# Side-chain substitutions in a minibinder for an ArsR/SmtB family regulator

The target was a metalloregulator ArsR/SmtB family transcription factor from an Actinomycetota bacterium.

Target sequence: MHDVAKKKNPQKIEPLHDSADAFLAVYSALSEPLRVRILHMMVRVSGQDFPCTKLDETLPVGKSTISYHIGILRRAGLISVRKEGRNYFYQVRESTLNTYAPEFLAYLRGTDSLDLAA

Starting binder sequence: RRRRRPADEDDDLRRFARGLFDENGELKPLFARLARFYAERRPELFSGLSPEEIERRFVGELFRKLFRFLRQ

The predicted pose of the binder on its target:
Amino acid sequence: MHDVAKKKNPQKIEPLHDSADAFLAVYSALSEPLRVRILHMMVRVSGQDFPCTKLDETLPVGKSTISYHIGILRRAGLISVRKEGRNYFYQVRESTLNTYAPEFLAYLRGTDSLDLAA
Amino acid sequence: RRRRRPADEDDDLRRFARGLFDENGELKPLFARLARFYAERRPELFSGLSPEEIERRFVGELFRKLFRFLRQ
């Protein structure tokens, strides 16, 4: 029982760096009202796949703008994306919100009508 | 050990703050509403505070979380 347990990696790739990057990415994503509206729509149907066409039908912006914001949400770890044929489906990753912005997840769950105007 | 330098931290902190506040230096309406929502559910932490004090404390909590992630 000698010495192997005392040997540490001399350089640790810490989740803490990844965690800081994730925290910043989450709050950067939350700073844009359209992305918050998208998240709110998805949180309100938690546990179900959210079809991308529902965003097209509901949001007052074009598909390329929606795709841009979906990309930011995905890269921040706030949603997962599943492709089935030509169709895209989204789910909110509540674990990301619970880790980095639990107060925000509670707010989205508890708010029936999201008013993002001042 | 290599992507988080002091200059990068300063840029990240400024960008984080810019995401919370509008061009007039006021907390963006979403985060002001979030602060109020949180305060209503945590009266042991926020009772008796003015709206400005509630917002300051909420923003302070966010920066403390960020620093915890940055410094660990």

All structures and changes in binding described here were computed, and none was measured.

## Trial 1: Lys28→Val/Arg33→Leu

Lys28→Val/Arg33→Leu decreased predicted affinity sharply relative to the starting design, which remained the template. Arg33, in the binder's second helix, had donated a hydrogen bond to the backbone of target Asp115. Leucine cannot donate such a bond from its side chain, and it only grazed target Tyr107 and Asp115. In the preceding loop, Lys28 had brushed target Ser31, whereas valine made no lasting contact. The lost hydrogen bond was a plausible cause, although the two substitutions were not tested separately.

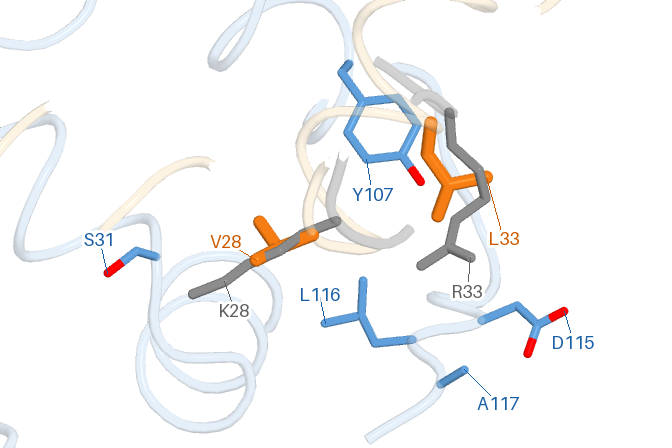
Arg33→Leu and Lys28→Val near target Ser31, Tyr107 and Asp115, with old side chains in gray, new ones in orange and target residues in blue. Each close-up shows one of several predicted models, with close polar atoms joined by dashes; the description keeps to bonds found in a majority of the models.

## Trial 2: Phe16→Pro

With Phe16→Pro, predicted affinity fell steeply, and the template was kept. Phe16 projected from the binder's first helix onto a hydrophobic patch formed by target Phe23, Leu24 and Tyr27. The proline variant could not be placed on the target with confidence, so its contacts were unknown. Proline lacks both the broad aromatic ring and the backbone NH that helps hold a helix together, and either deficit could have mattered.

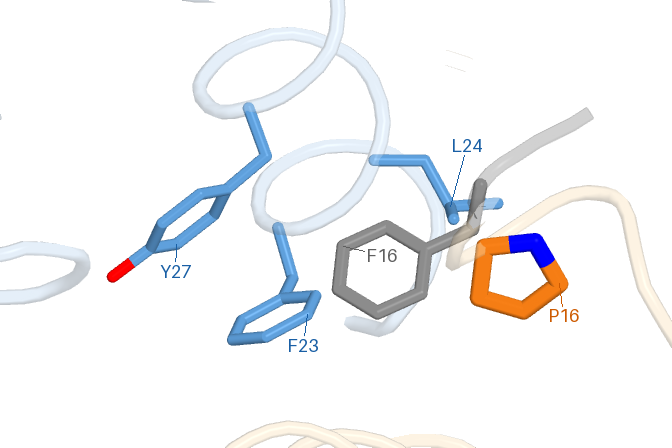
Phe16→Pro beside target Phe23, Leu24 and Tyr27.

## Trial 3: Leu66→Glu

Leu66→Glu lowered predicted affinity and was discarded. From the binder's third helix, Leu66 had rested against target Phe23 and Leu24. With glutamate there, the binder adopted a different pose, and the new side chain made only a glancing contact with target Ser28. Burying a carboxylate against nonpolar groups costs it its surrounding water without offering a partner in return, which probably made the original arrangement unfavorable.

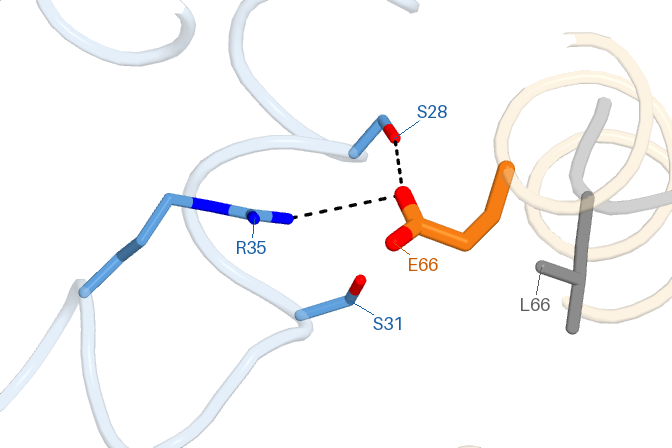
Leu66→Glu with target Ser28, Ser31 and Arg35, the old binder superimposed on the new pose.

## Trial 4: Arg4→Lys

Predicted affinity was essentially unchanged by Arg4→Lys, so the template stood. Arg4, in the binder's N-terminal loop, had formed a salt bridge with target Asp21. Lysine preserved the positive charge but held no consistent contact with the target. The bridge therefore seemed to contribute little, as is common for exposed ion pairs that compete with water.

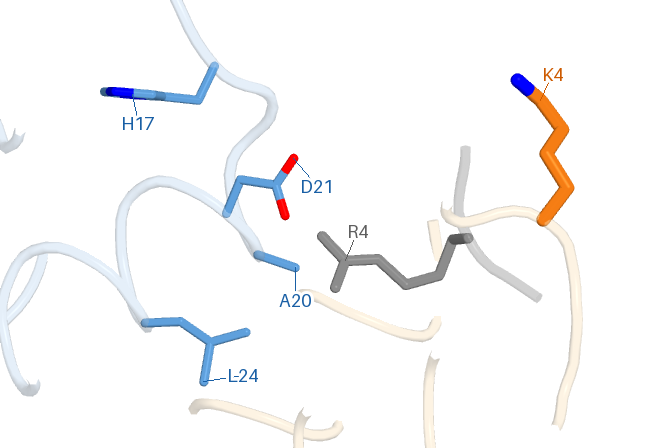
Arg4→Lys near target His17, Ala20, Asp21 and Leu24.

## Trial 5: Phe16→Trp/Phe69→Tyr

Phe16→Trp/Phe69→Tyr produced a large decrease in predicted affinity and was not retained. In the template, Phe16 covered target Phe23, Leu24 and Tyr27, while Phe69, near the end of the third helix, nestled among target Ser19, Ala20, Phe23 and Tyr100. The variant yielded no reliable binding pose. Both replacements were aromatic, but tryptophan added bulk and tyrosine a polar hydroxyl. At least one of these sites may have fitted phenylalanine too closely to accept the change, though the trial could not show which.

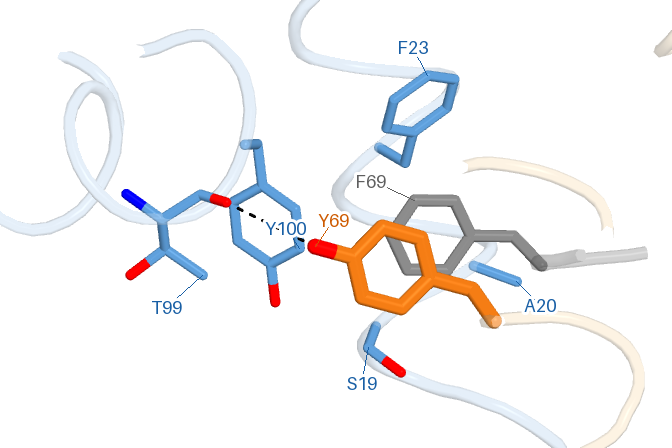
Phe69→Tyr among target Ser19, Ala20, Phe23, Thr99 and Tyr100.

## Trial 6: Leu62→Ile

Predicted affinity decreased with Leu62→Ile, leaving the template as it was. Leu62, in the third helix, had leaned on target Tyr27. Isoleucine kept that contact and also reached target Phe23, while binder Leu34 lost touch with target Glu103. These contacts did not readily explain the decrease. Isoleucine branches closer to the backbone than leucine and may have sat less comfortably in the helix, despite being equal in size.

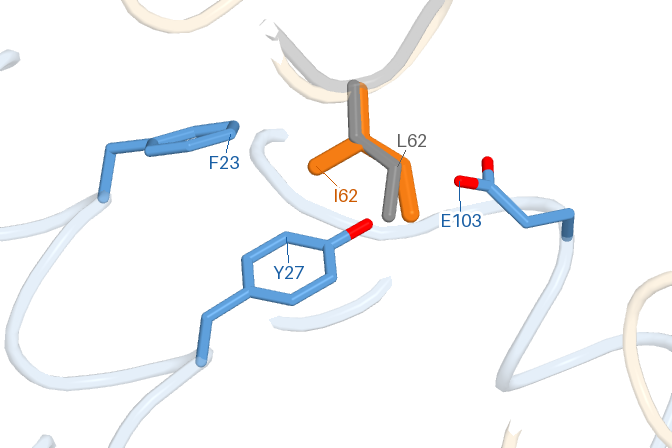
Leu62→Ile beside target Phe23, Tyr27 and Glu103.

## Trial 7: Leu70→Pro

Leu70→Pro caused a steep drop in predicted affinity and was set aside. Leu70, at the end of the third helix, had covered target Ala20. Proline only skimmed target His17 and Ala20, and binder Leu34 again parted from target Glu103. Reduced nonpolar coverage of Ala20 was one likely cost. Proline may also have distorted the helical turn that positioned the neighboring Phe69.

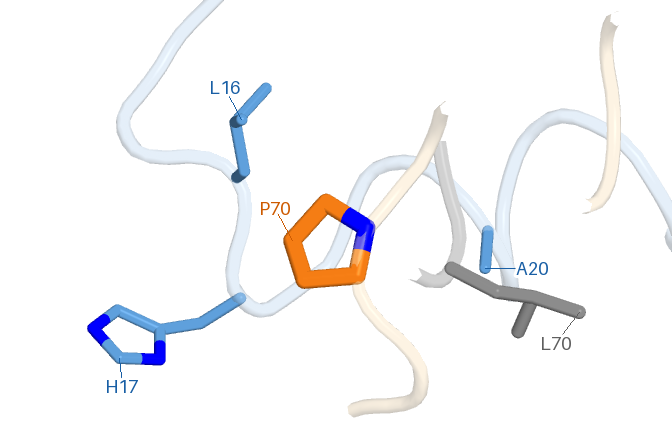
Leu70→Pro near target Leu16, His17 and Ala20.

## Trial 8: Phe37→Trp

Phe37→Trp increased predicted affinity, and the variant became the template. Phe37, in the second helix, had lain against target Ala106 and Tyr107. Tryptophan preserved both contacts and extended to target Gly110. Because glycine has no side chain, it leaves an open stretch of helix surface that the larger indole ring could plausibly cover.

Elsewhere, binder Phe31 gained a contact with target Phe104, and binder Leu34 lost its contact with target Glu103. That same loss had accompanied the decreases in trials 6 and 7, so it was a poor guide to the outcome.

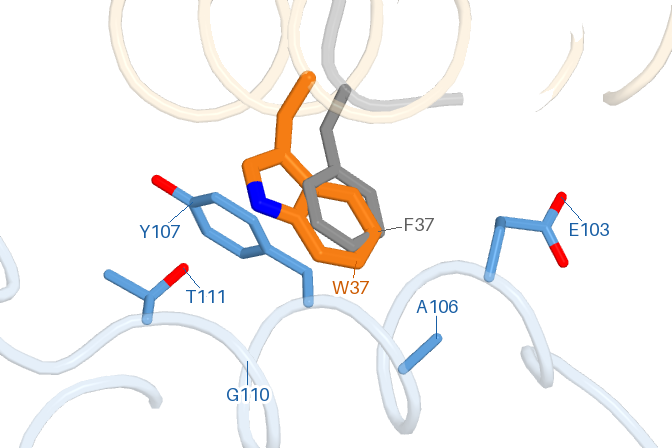
Phe37→Trp beside target Ala106, Tyr107, Gly110 and Thr111.

## Trial 9: Leu30→Val

Leu30→Val left predicted affinity about level with that of the Trp37 template and was not adopted. Binder Leu30, early in the second helix, touched target Val36 and Phe104. Valine maintained both contacts and added target Ser31. This site apparently accepted either aliphatic side chain, even though a similar move to a β-branched residue had been costly at position 62.

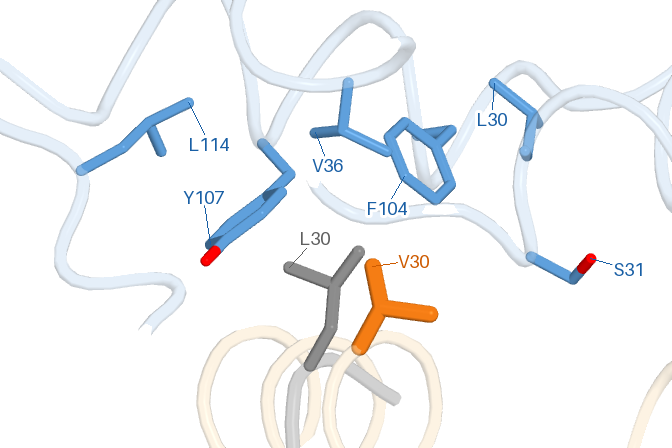
Binder Leu30→Val among target Leu30, Ser31, Val36, Phe104 and Tyr107.

## Trial 10: Tyr38→His

Tyr38→His made no appreciable difference to predicted affinity, and tyrosine stayed. Tyr38, in the second helix, rested on target Glu103. Histidine did the same and also hydrogen-bonded to that residue's backbone. In addition, binder Arg4 gained a salt bridge with target Asp18, and binder Lys65 a hydrogen bond to the backbone of target Tyr100. The new polar interactions may simply have replaced comparable ones with water, giving no net benefit.

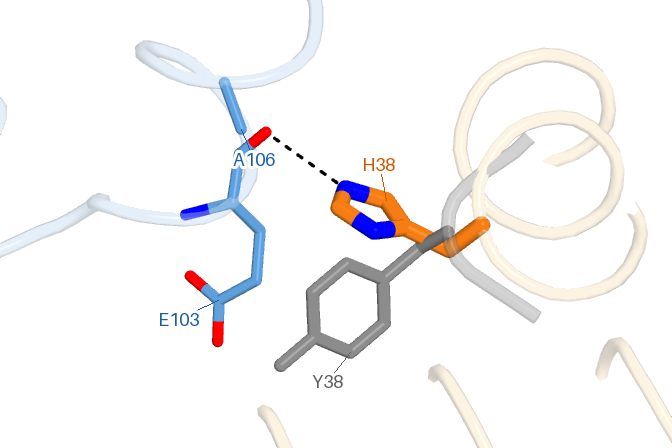
Tyr38→His beside target Glu103 and Ala106.

## Trial 11: Arg1→Tyr/Arg3→Ser

After Arg1→Tyr/Arg3→Ser, predicted affinity held steady, and the template was unchanged. Both positions lay in the binder's N-terminal loop, and neither engaged the target persistently before or after substitution. Removing these positive charges together had no evident cost, which suggested that they supplied little long-range attraction.

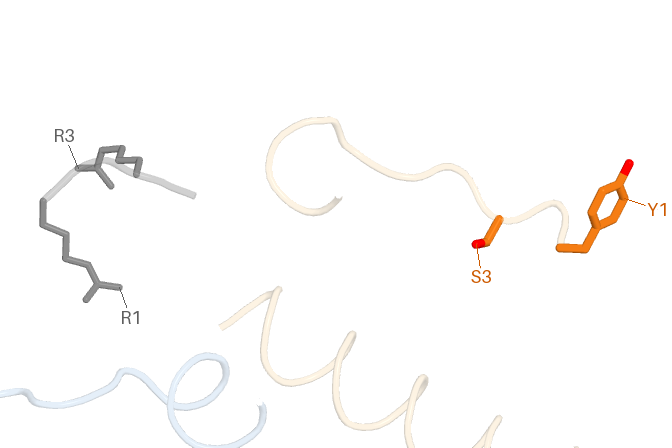
Arg3→Ser and Arg1→Tyr, with the old binder superimposed on the new pose and no target residue near enough to draw.

## Trial 12: Arg2→Tyr

Arg2→Tyr gave much the same predicted affinity as the template and was not carried forward. Arg2 had no stable partner on the target, and tyrosine merely brushed target Ile13. So light a touch from a terminal loop probably buried too little surface to matter.

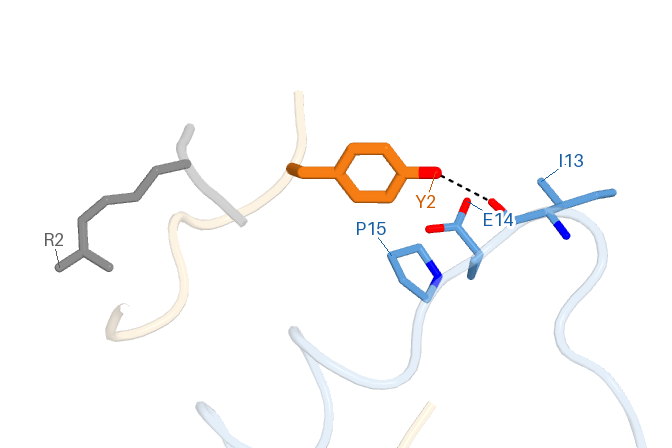
Arg2→Tyr near target Ile13, Glu14 and Pro15, with the old binder overlaid on the new pose.

## Trial 13: Leu66→Lys/Phe69→Trp

Leu66→Lys/Phe69→Trp greatly decreased predicted affinity, so the template was retained. Leu66 had covered target Phe23 and Leu24, but lysine only grazed Leu24. Tryptophan held none of Phe69's contacts with target Ser19, Ala20, Phe23 and Tyr100. The pose shifted, and binder Trp37 came to touch target Glu103. Meanwhile, binder Asp12 left target Leu24, binder Phe31 left target Phe104, and binder Arg33 lost its hydrogen bond to the backbone of target Asp115.

Taken with trial 3, this suggested that position 66 was ill suited to a charge of either sign. Tryptophan may also have been too large at position 69, so the blame could not be divided.

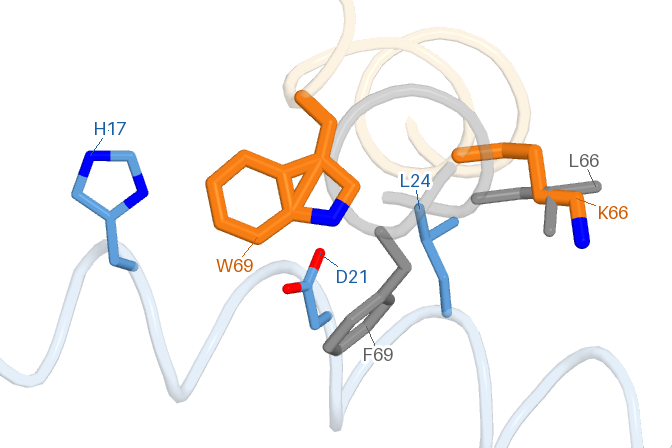
Phe69→Trp and Leu66→Lys with target His17, Asp21 and Leu24, the old binder superimposed on the new pose.

## Trial 14: Phe31→Tyr/Leu70→Glu

Predicted affinity dropped markedly with Phe31→Tyr/Leu70→Glu, and neither substitution was kept. Phe31, in the second helix, had sat among target Tyr27, Ser31 and Phe104. Tyrosine hydrogen-bonded to the backbone of target Leu30 and stayed against Ser31 and Phe104, but lost Tyr27. Glutamate at position 70 gave up the contact with target Ala20. Both substitutions put polar groups where nonpolar ones had met the target, and either or both could have caused the decrease. The new hydrogen bond was evidently not enough to compensate.

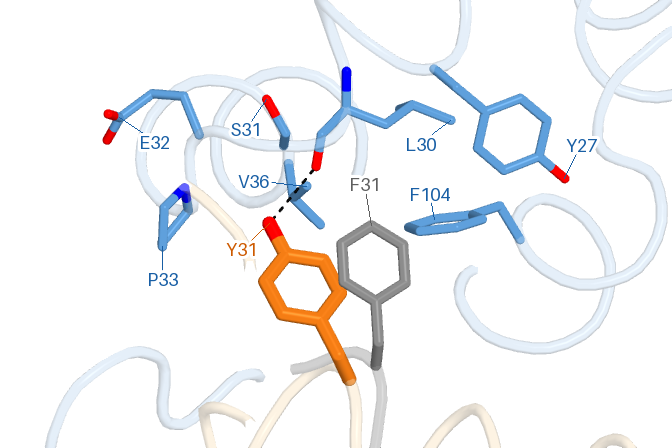
Phe31→Tyr among target Tyr27, Leu30, Ser31, Val36 and Phe104.

## Trial 15: Arg1→Leu

Arg1→Leu had no clear effect on predicted affinity, and the template stayed in place. Neither side chain settled against the target from this first position in the chain. A hydrophobic residue generally helps only when it has a surface to bury itself against, and leucine apparently found none.

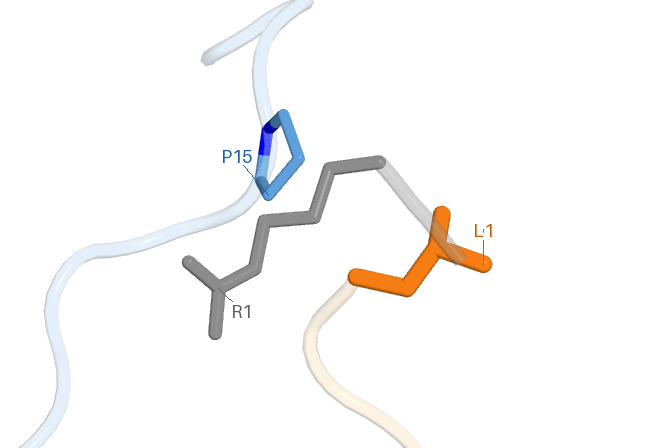
Arg1→Leu near target Pro15, with the old binder overlaid on the new pose.

## Trial 16: Arg3→Lys

Predicted affinity stayed about the same with Arg3→Lys, which was not adopted. The exchange conserved the charge in the N-terminal loop, and neither residue formed a durable contact with the target. As in trial 11, position 3 appeared to lie outside the working interface.

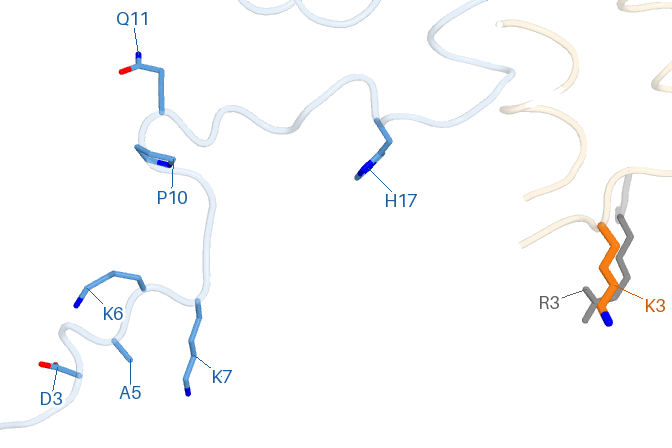
Arg3→Lys with target Asp3, Lys6, Lys7, Gln11 and His17.

## Trial 17: Arg1→His

Arg1→His was neutral for predicted affinity and left the template unaltered. Histidine made a faint contact with target His17, where arginine had made no steady one. With tyrosine, leucine and histidine all tolerated, the chemistry of the binder's first residue seemed to matter little.

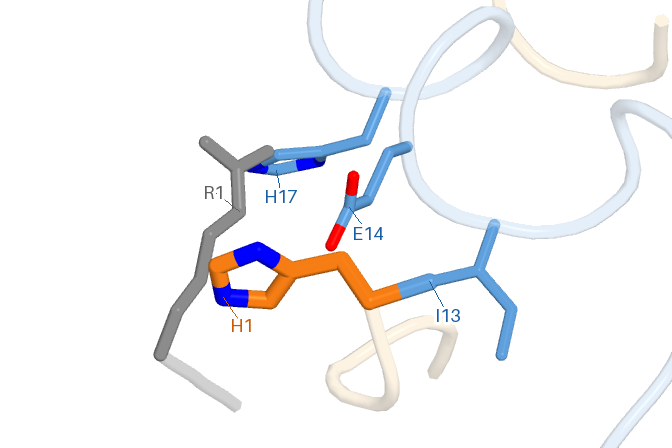
Arg1→His near target Ile13, Glu14 and His17, with the old binder superimposed on the new pose.

## Trial 18: Asp8→Glu/Gly19→Ile

Asp8→Glu/Gly19→Ile raised predicted affinity, and both substitutions entered the template. Both lay in the first helix. Position 8 had no steady contact with the target as either aspartate or glutamate. Gly19 had only just reached target Ser31, whereas isoleucine settled against target Tyr27 and Ser28. Binder Leu30 also gained a contact with target Ser31.

Isoleucine plausibly filled space that glycine had left empty, extending the hydrophobic face formed by Phe16. However, both replacements also favor helix formation more than the residues they displaced, and neither was tested alone, so the gain belonged to the pair.

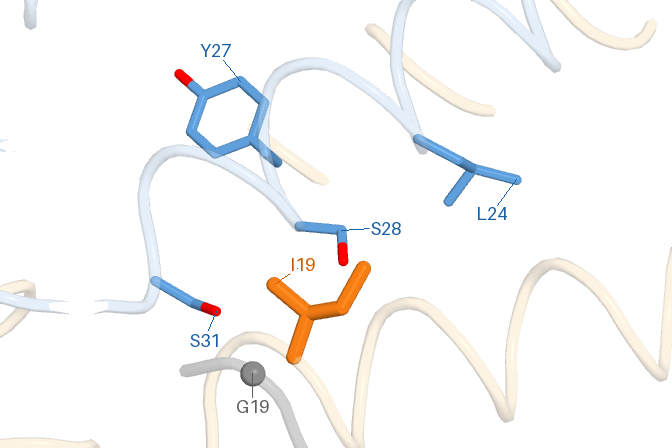
Gly19→Ile beside target Leu24, Tyr27, Ser28 and Ser31.

## The final design and the target's preferences

The best design combined Asp8→Glu, Gly19→Ile and Phe37→Trp. Its predicted affinity was much higher than that of the starting binder, and its interface was modelled with confidence.

Final binder sequence: RRRRRPAEEDDDLRRFARILFDENGELKPLFARLARWYAERRPELFSGLSPEEIERRFVGELFRKLFRFLRQ

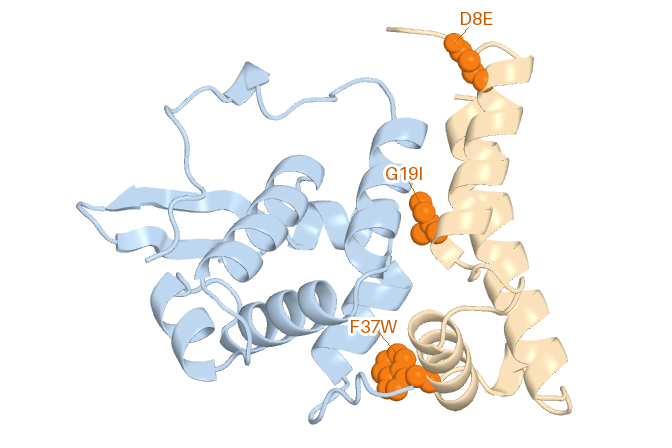
The final complex, with the target in pale blue, the binder in pale orange and side chains that differ from the start as orange spheres.

The predictions favored a closely fitted nonpolar surface over the target helix bearing Ala20, Phe23, Leu24 and Tyr27. On the binder, this meant phenylalanine at positions 16 and 69 and leucine at 62, 66 and 70, with Ile19 extending the coverage to target Ser28. Binder Phe31 linked this patch to target Phe104, beside an aliphatic residue at position 30, where leucine and valine served equally well.

Around target Ala106, Tyr107 and Gly110, the predictions favored the larger ring of Trp37, which in the final model also hydrogen-bonded to target Thr111. They supported keeping binder Arg33, which bonded to the backbone of target Asp115 and Ala117, though it was only ever replaced as part of a pair. Binder Leu34 against target Phe104 and Tyr107, and the salt bridge from binder Lys65 to target Glu103, were present but untested. Position 38 accepted tyrosine or histidine, and positions 1 to 4 were indifferent to the substitutions tried.

The predictions argued against proline at positions 16 and 70, isoleucine at 62 and charge at 66. On the weaker evidence of paired substitutions, they also discouraged charge at 70 and larger or more polar rings at 16, 31 and 69. Extra polar contacts brought no predicted gain by themselves, whereas both increases came with added nonpolar coverage next to contacts that were left intact.